# Fitting a minibinder to omega-amidase YafV

How can a small helical protein cover aromatic rings, accommodate acidic side chains and satisfy exposed loop backbone all at once? That is the problem posed by this site on the target, omega-amidase YafV from Saprospiraceae.

Target sequence: MNDIKVRLLQYPIFWEDPEANRSFMEDTLSEITDQCHLYVLPEMWTTGFSMNPDKLAEDMNGPTIKWMIWMADQKNAAICGSLIIRSEEGFYNRFVFVEPNGQLHYYDKRHCFSLAKEDQYFKSGTVRLLINYMGWRICPLICYDLRFPVWSRNQDEYDVLLYSSQFPEKRRNAWNILLPARAIENVCYVIGVNGIGTDGNGIVYSGDSGAWDYEGSSIGNLESNIGSLEISLNKEKLLGFRRAYPFLKDRDKFNIS

Starting 84-residue binder: MKEELKKKLEEVYKRLEEALKKEGPKALKLHNNIVVLGAFFIKAKSKENKEYAIQEIEVQFKKLGKPFFKYFEEIAKLMRPYLD

Modelled complex:
Amino acid sequence: MNDIKVRLLQYPIFWEDPEANRSFMEDTLSEITDQCHLYVLPEMWTTGFSMNPDKLAEDMNGPTIKWMIWMADQKNAAICGSLIIRSEEGFYNRFVFVEPNGQLHYYDKRHCFSLAKEDQYFKSGTVRLLINYMGWRICPLICYDLRFPVWSRNQDEYDVLLYSSQFPEKRRNAWNILLPARAIENVCYVIGVNGIGTDGNGIVYSGDSGAWDYEGSSIGNLESNIGSLEISLNKEKLLGFRRAYPFLKDRDKFNIS
Amino acid sequence: MKEELKKKLEEVYKRLEEALKKEGPKALKLHNNIVVLGAFFIKAKSKENKEYAIQEIEVQFKKLGKPFFKYFEEIAKLMRPYLD
């Protein structure tokens, strides 16, 4: 049986205070004694959704990456979420996925959110990532990427779409409709982890972190709860469904420019 | 001492939980949020982050309604000496 247990982490974030966020999450994770395979944090989990990368960016050898590597080892589980990262080309909203053995993968947000001026401070990524973890093919995306189905379209036969997000309450309807829609149209599981509370810019996040199966049915949802949720994804059921209903076989072929 | 604050907050959380018994599962979820936000306050290092935690606790109590706001006042009173 090749199930994967995933824990969704929906906690408030100290605005622009990476050390406090690492300390709070370290304590939170130490209190979780159930073994899981993957912990999922939201978008920019150490800062909140901040447009201040000059002050806040870390590099890929910075304290948060080191903390994530250490934590993945301590929990014997993968840990992921996005960060503000400095590179030679500029600043990125970078999703990072760390395996228990220290192997690291990253994805740079493709669709920077122009209404928040994210595109003025951060470069857009150009490459989609496919992670192979425990035999599961995971495609991580970030927040606003959710609105752009062409970028997510399942040409790669991934099993899971995973969204780390700070998706505002004002746009809650889109969050709740689009995530199950992505699961249905791509014949995959979808996981979305969102922020909760009010950020330093006064933006309210309502949570609703959850998971949906390949038919768009809810596997679980945190709603407005501050806390975590463990869900289990079933590989055999997914593969069985795809064999019975090979919808992806009929998909269009296309190129993105 | 933050351990002393933690103990006093736990006493208020227990009384609040008892008061919410008849209010149903949504009220108990708000109670849990308040408890987690209290832990968030204890971890805060700056005055700004501590004030943020108190503000978020108040949001939970506004959702619970007026009969329970006295518990927010108790929590806030306990927290104020620790702002600086």
């Amino acid at each position: 049986m090749n199930d994967i247990k995933v824990r969704l982490l929906q906690y408030p974030i100290f605005w622009e205070d990476p050390e406090a966020n690492r300390s709070f999450m370290e304590d939170t994770l130490s209190e979780i004694t159930d073994q899981c395979h993957l912990y999922v944090l939201p978008e920019m989990w150490t800062t909140g959704f901040s447009m201040n990368p000059d002050k806040l960016a870390e590099d890929m050898n910075g304290p948060t990456i080191k903390w994530m590597i250490w934590m993945a080892d301590q929990k014997n589980a993968a840990i992921c979420g996005s960060l503000i990262i400095r590179s030679e080309e500029g600043f990125y909203n970078r999703f990072v996925f760390v395996e228990p053995n220290g192997q690291l993968h990253y994805y740079d947000k493709r669709h920077c959110f122009s209404l928040a001026k994210e595109d003025q401070y951060f470069k857009s990524g150009t490459v989609r990532l496919l992670i192979n973890y425990m035999g599961w093919r995971i495609c991580p995306l970030i927040c606003y990427d959710l609105r752009f189905p062409v970028w997510s379209r399942n040409q790669d036969e991934y099993d899971v779409l995973l969204y780390s997000s700070q998706f505002p309450e004002k746009r809650r309807n889109a969050w709740n409709i689009l995530l199950p829609a992505r699961a249905i149209e791509n014949v995959c599981y979808v996981i979305g982890v969102n922020g909760i509370g009010t950020d330093g810019n006064g933006i309210v996040y309502s949570g609703d972190s959850g998971a949906w199966d390949y038919e768009g049915s809810s596997i679980g949802n945190l709603e407005s709860n501050i806390g975590s949720l463990e869900i289990s994804l079933n590989k055999e059921k997914l593969l069985g469904f795809r064999r019975a209903y090979p919808f992806l076989k009929d998909r269009d072929k296309f190129n993105i420019s | 001492m933050k351990e002393e604050l933690k103990k006093k907050l736990e006493e208020v959380y227990k009384r609040l939980e008892e008061a919410l018994k008849k209010e149903g599962p949504k009220a108990l979820k708000l109670h849990n949020n308040i408890v987690v936000l209290g832990a968030f306050f204890i971890k805060a290092k700056s005055k700004e982050n501590k004030e943020y935690a108190i503000q978020e606790i108040e949001v939970q109590f506004k959702k619970l309604g007026k009969p329970f706001f006295k518990y927010f006042e108790e929590i806030a009173k306990l927290m104020r000496p620790y702002l600086d």

All structures and binding outcomes here are computed, and none is measured. Each variant is made from the current lead, initially the starting binder, and compared with it.

## 1. L37I

Problem: What follows when L37I moves a side-chain branch closer to the backbone of binder helix 2?

Solution: Computed binding goes down. Ile37 rests against target Ile226, as Leu37 does. Elsewhere, binder Phe40 leaves target Phe24, and binder Asn49 switches its hydrogen bond from target Asp17 to the Trp15 backbone. The different branching may alter how the helix sits.

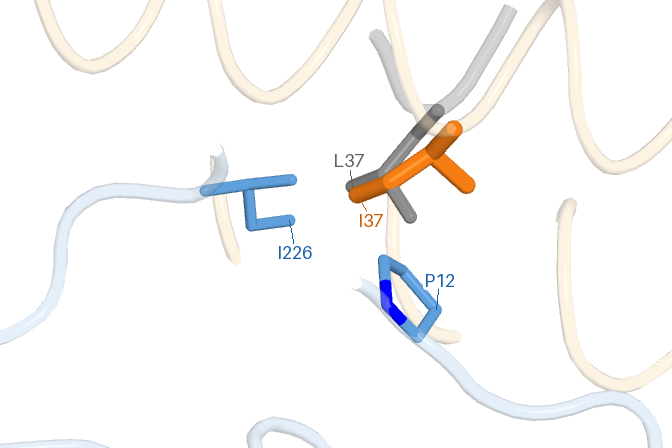
L37I beside target Pro12 and Ile226, with the old side chain gray, the new one orange and target residues blue. Only one of the repeated predictions is pictured each time, with dashes for its possible hydrogen bonds; some don't hold up in repeat predictions, and the text doesn't count them.

## 2. N33Q

Problem: How does N33Q, which lengthens an amide side chain in helix 2, fare?

Solution: The variant is a poorer predicted binder. Asn33 hydrogen-bonds to the backbone of target Ser224 and Ile226, while Gln33 keeps the Ile226 bond but exchanges Ser224 for Asn225. Binder Lys29 and Asn32 also lose their hold on this loop, suggesting that the longer side chain disturbs a close fit.

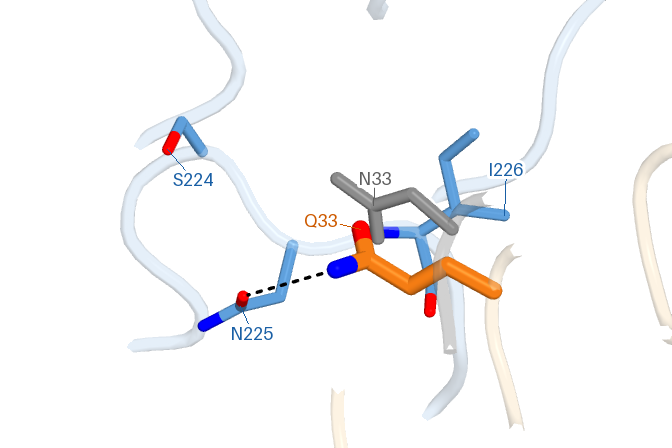
N33Q with target Ser224, Asn225 and Ile226.

## 3. N33D and K43Q

Problem: What happens when N33D adds a negative charge to helix 2 and K43Q removes a positive one?

Solution: Computed binding falls sharply. Asp33 retains target Ile226 but loses Ser224 and Asn225. Gln43 offers target Asp27 a hydrogen bond in place of lysine's salt bridge, and binder Lys29 parts from target Glu223. A more negative binder plausibly suits this acidic surface less well, though neither mutation can be blamed separately.

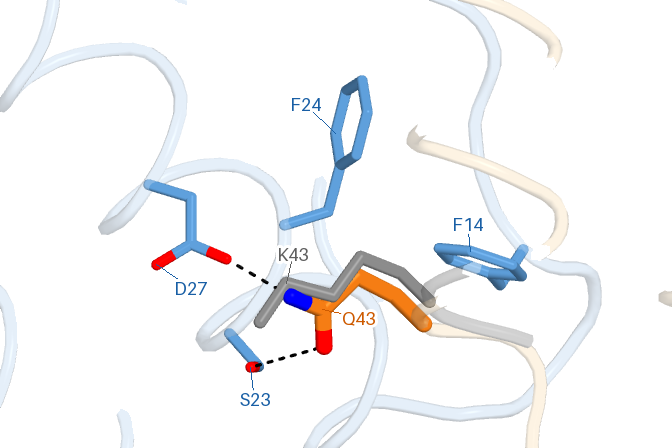
K43Q with target Phe14, Ser23, Phe24 and Asp27.

## 4. V36W and F40V

Problem: What is the effect of shifting aromatic bulk along helix 2 with V36W and F40V?

Solution: The pair is predicted to be deleterious. Trp36 reaches only valine's existing partners, target Tyr11 and Ile226. Val40 keeps target Phe14 and Phe24 but gives up Pro12 and Ile13, and binder Lys43 loses its bonds to target Ser23 and Asp27. The added ring apparently fails to replace the one removed.

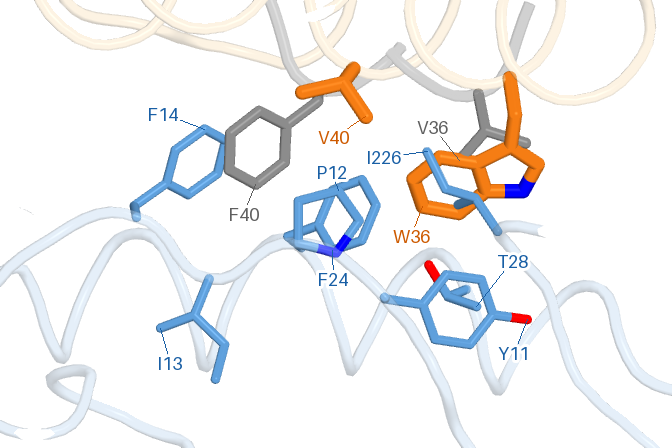
V36W and F40V with target residues including Tyr11, Pro12, Ile13, Phe14, Phe24 and Ile226.

## 5. K29Y and Y52W

Problem: How do K29Y in helix 2 and Y52W in helix 3 perform together?

Solution: They make a poorer predicted binder. Tyr29 stays against target Asn225 but cannot form lysine's salt bridge with target Glu223. Trp52 reproduces tyrosine's packing and backbone hydrogen bond at target Thr198. The salt bridge is the visible difference, but a double mutation cannot establish it as the cause.

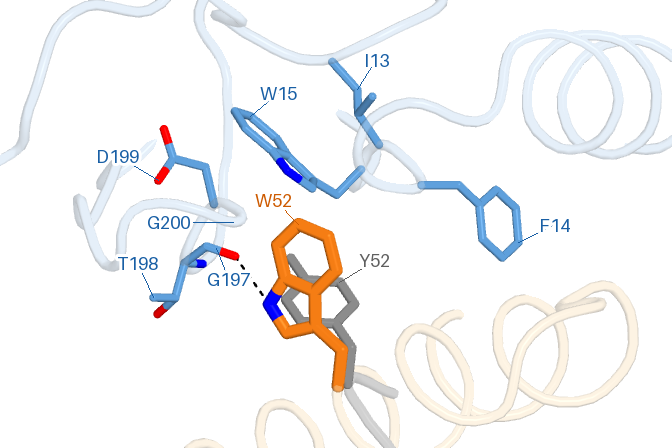
Y52W with target residues including Trp15, Thr198 and Gly200.

## 6. K29Q

Problem: What does K29Q, a change from a cation to a neutral amide in helix 2, do?

Solution: Computed binding goes up, and this variant becomes the current lead. Gln29 keeps the contact with target Asn225 and drops the salt bridge to Glu223. No new contact explains the gain. In general, exposed salt bridges can contribute little, because water already solvates both charges well.

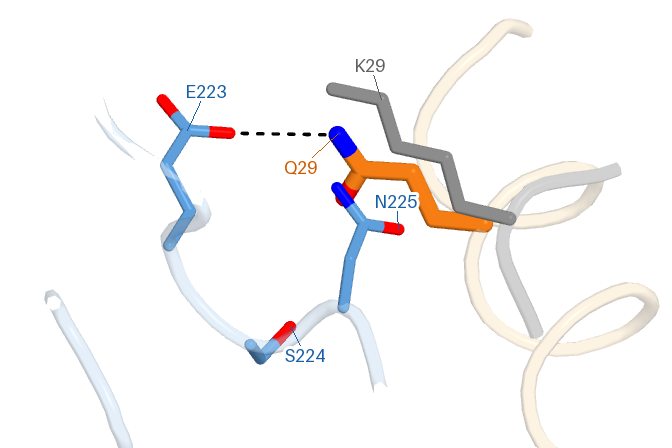
K29Q with target Glu223, Ser224 and Asn225.

## 7. F40Y and K43H

Problem: What comes of placing polar rings on helix 2 with F40Y and K43H?

Solution: The combination is predicted to be deleterious. Tyr40 gains a hydrogen bond to the backbone of target Ile13 but leaves Phe24. His43 hydrogen-bonds to target Asp27 where lysine forms a salt bridge, and binder Asn33 loses target Ser224 and Asn225. The new polar contacts seem not to repay these losses.

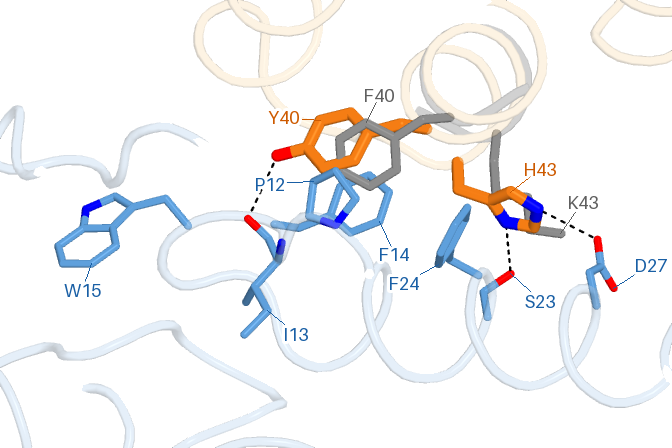
F40Y and K43H with target residues including Ile13, Phe14, Ser23, Phe24 and Asp27.

## 8. Q29L and A44L

Problem: How does the binder respond to Q29L in helix 2 and A44L in the following loop?

Solution: It becomes a much poorer predicted binder. Leu29 still meets target Asn225, and Leu44 still meets target Phe14, so the contacts do not explain the drop. Leucine might suit the polar Asn225 poorly or crowd the binder's loop, but this variant cannot distinguish those possibilities.

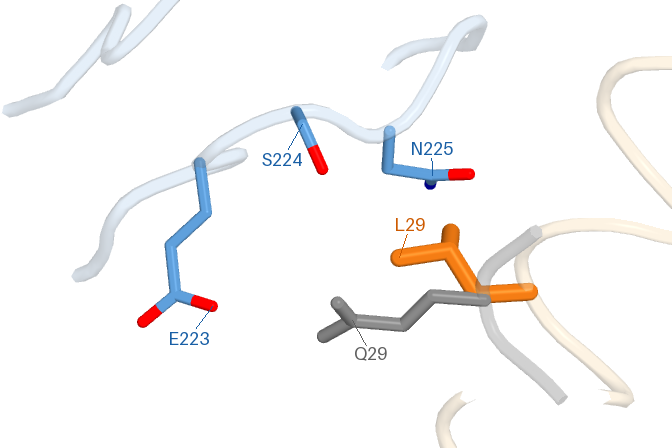
Q29L with target Glu223, Ser224 and Asn225.

## 9. A39K and E56D

Problem: What results when A39K adds a cation to helix 2 and E56D shortens an acid in helix 3?

Solution: The pair is predicted to be beneficial, and both mutations join the current lead. Ala39 has no lasting partner, whereas Lys39 grazes target Phe24 and Glu31. Asp56 preserves glutamate's contacts with target Gly197 and Thr198. Binder Asn49 gains target Trp15 and binder Tyr52 gains target Gly200, although helix 2 loses some packing. Better charge matching or a resettled helix 3 could be responsible.

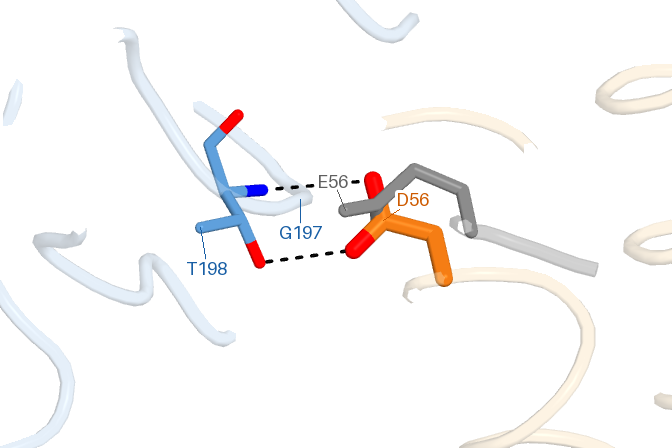
E56D with target Gly197 and Thr198.

## 10. N49M

Problem: What happens when N49M exchanges an amide in helix 3 for a flexible, nonpolar side chain?

Solution: Computed binding declines. Asn49 lies against target Phe14 and Trp15 and hydrogen-bonds to the Trp15 backbone. Met49 retains only the packing with Trp15, while binder Lys45 swaps its salt bridge from target Glu19 to Asp17. This spot probably favors a side chain that can pair with the target's backbone.

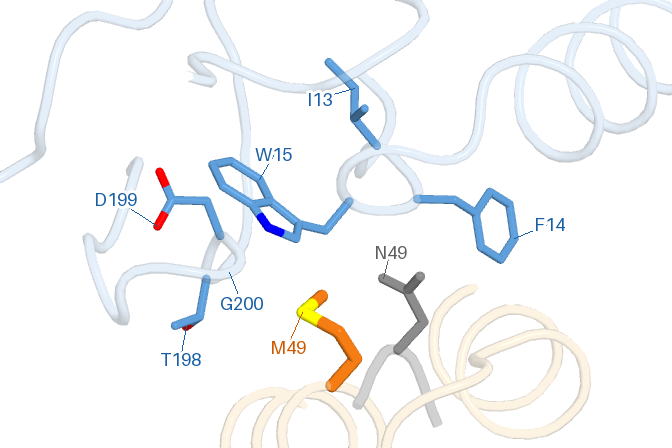
N49M with target residues including Ile13, Phe14 and Trp15.

## 11. K43F

Problem: How does K43F, which replaces a charge in helix 2 with an aromatic ring, fare?

Solution: The variant is a better predicted binder and becomes the current lead. Lysine's hydrogen bond to target Ser23 and salt bridge to Asp27 disappear, and Phe43 lies across target Phe14, Ser23, Phe24 and Asp27. Binder Lys39 settles against target Phe24 and Asp27, and binder Val36 regains target Tyr11. Covering the aromatic patch appears to outweigh the lost polar bonds.

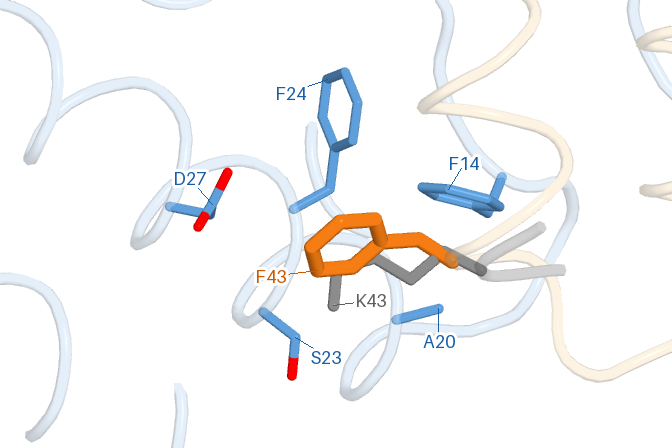
K43F with target Phe14, Ala20, Ser23, Phe24 and Asp27.

## 12. F43R and N49E

Problem: What do the opposite charges of F43R in helix 2 and N49E in helix 3 bring?

Solution: They are predicted to be strongly deleterious. Of phenylalanine's partners, Arg43 keeps only target Phe14. Glu49 holds target Trp15 but loses Phe14, and binder Lys39 loses target Phe24 and Asp27, including a salt bridge to the latter. Uncovering the patch is a likely cost, though the new acid may contribute.

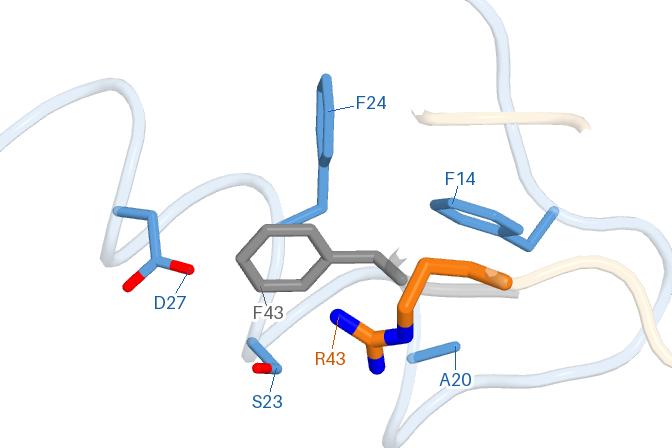
F43R with target Phe14, Ala20, Ser23, Phe24 and Asp27.

## 13. K6R and F43H

Problem: What is the effect of K6R in helix 1 together with F43H in helix 2?

Solution: Computed binding goes down. Neither lysine nor arginine at binder position 6 stays in touch with the target. His43 contacts target Phe14 and Phe24 and adds hydrogen bonds to Ser23 and Asp27, but binder Lys39 loses target Phe24 and Asp27. The smaller, more polar ring may cover this surface less effectively.

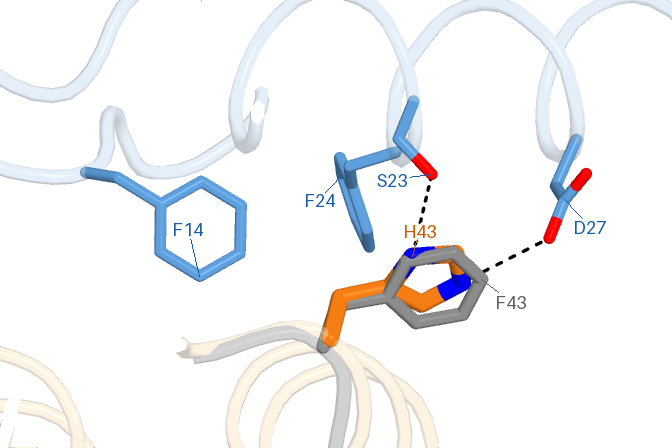
F43H with target Phe14, Ser23, Phe24 and Asp27.

## 14. Y13H and F43H

Problem: How does F43H perform alongside Y13H in helix 1?

Solution: The result is a far poorer predicted binder. His43 contacts target Phe14 and Phe24 and hydrogen-bonds to Asp27, but misses Ser23. Binder Lys39 again loses target Phe24 and Asp27. Binder position 13 has no persistent target contact before or after, so any cost there is presumably indirect, perhaps through the binder's own fold.

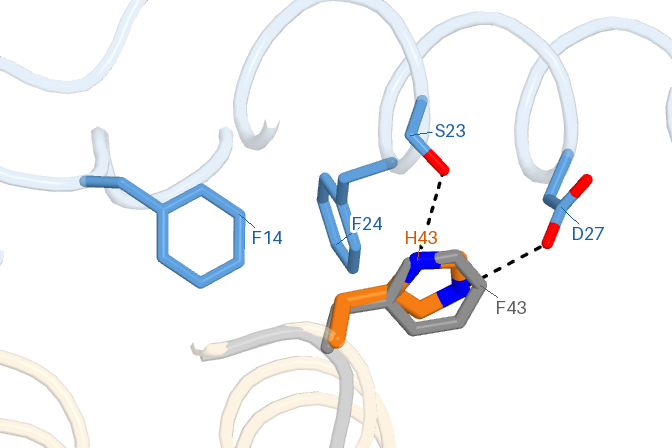
F43H beside target Phe14, Ser23, Phe24 and Asp27.

## 15. F43I

Problem: What follows when F43I exchanges the helix 2 ring for a branched hydrocarbon?

Solution: The mutation is predicted to be deleterious. Ile43 touches target Phe14 but no longer reaches Ser23, Phe24 or Asp27, and binder Val36 and Lys39 also lose packing. This single mutation suggests that the reach and flat shape of phenylalanine matter beyond its being nonpolar.

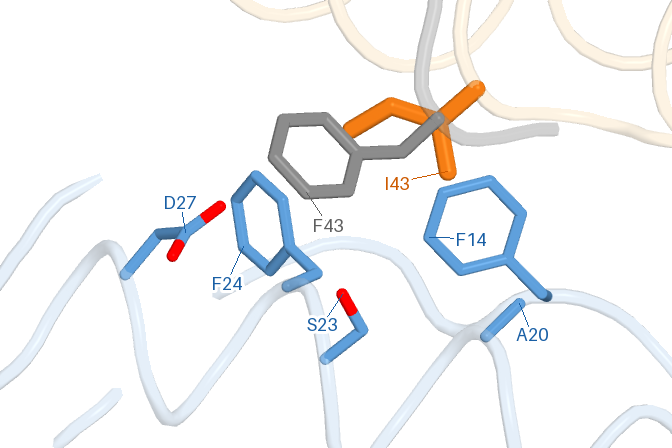
F43I with target Phe14, Ala20, Ser23, Phe24 and Asp27.

## 16. H31F and F43H

Problem: What happens when H31F and F43H make two rings trade places in helix 2?

Solution: Computed binding drops. Binder position 31 has no stable target partner with either ring. His43 hydrogen-bonds to target Asp27 but loses Ser23, binder Lys39 loses packing, and binder Asn32 loses its bond to the backbone of target Ile226. The pattern again points toward His43, without isolating it.

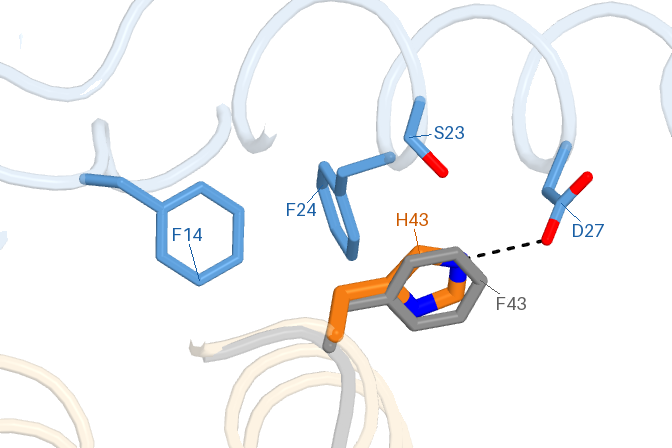
F43H among target Phe14, Ser23, Phe24 and Asp27.

## 17. K6R

Problem: What does K6R, a swap of cations in helix 1, do by itself?

Solution: It is predicted to be neutral, and the current lead keeps Lys6. The charge is preserved, and neither side chain engages the target consistently. This implies that the decline in variant 13 comes mainly from F43H.

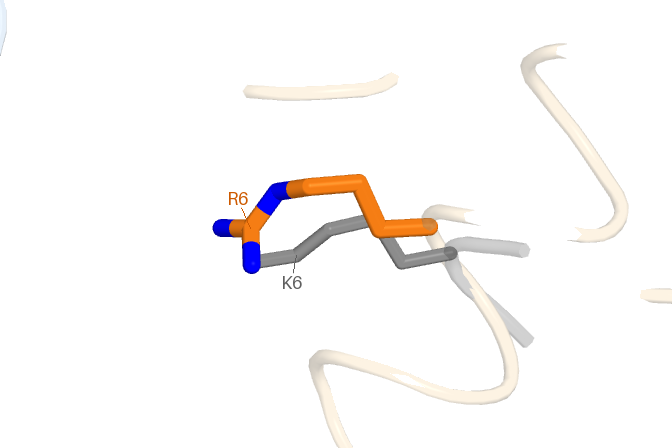
K6R, with no target residue close enough to be drawn.

## The resulting design

The best design overall is variant 11, which carries K29Q, A39K, K43F and E56D. It is a far better predicted binder than the start, and its interface is modelled with confidence.

Final sequence: MKEELKKKLEEVYKRLEEALKKEGPKALQLHNNIVVLGKFFIFAKSKENKEYAIQDIEVQFKKLGKPFFKYFEEIAKLMRPYLD

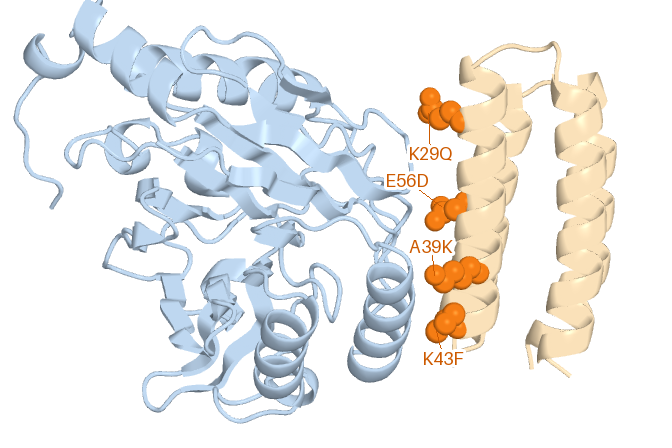
The whole final complex, with the target pale blue, the binder pale orange and side chains that differ from the start as orange spheres.

## What this target wants from a binder

The predictions favor a nonpolar face on helix 2. Binder Phe40 covers target Pro12 through Phe14, Phe43 spans target Phe14 and Phe24, and binder Val36 and Leu37 meet target Ile226. At position 43, phenylalanine is preferred to lysine and isoleucine, and probably to histidine and arginine.

Around that face, the models favor compact polar side chains that bond to target loops: binder Asn33 to the backbone of Ser224 and Ile226, and binder Asn49 to that of Trp15. Glutamine is preferred to lysine at binder position 29. Binder Lys39, which pairs with target Asp27 and Glu31 in the final model, and binder Asp56, which hydrogen-bonds to target Thr198, are supported only as a pair.

The predictions argue against lengthening binder Asn33, replacing Asn49 with methionine, moving the branch of Leu37, or combining leucines at 29 and 44. They also caution against protecting every salt bridge, since computed binding rises at binder positions 29 and 43 when a suitable neutral side chain replaces one.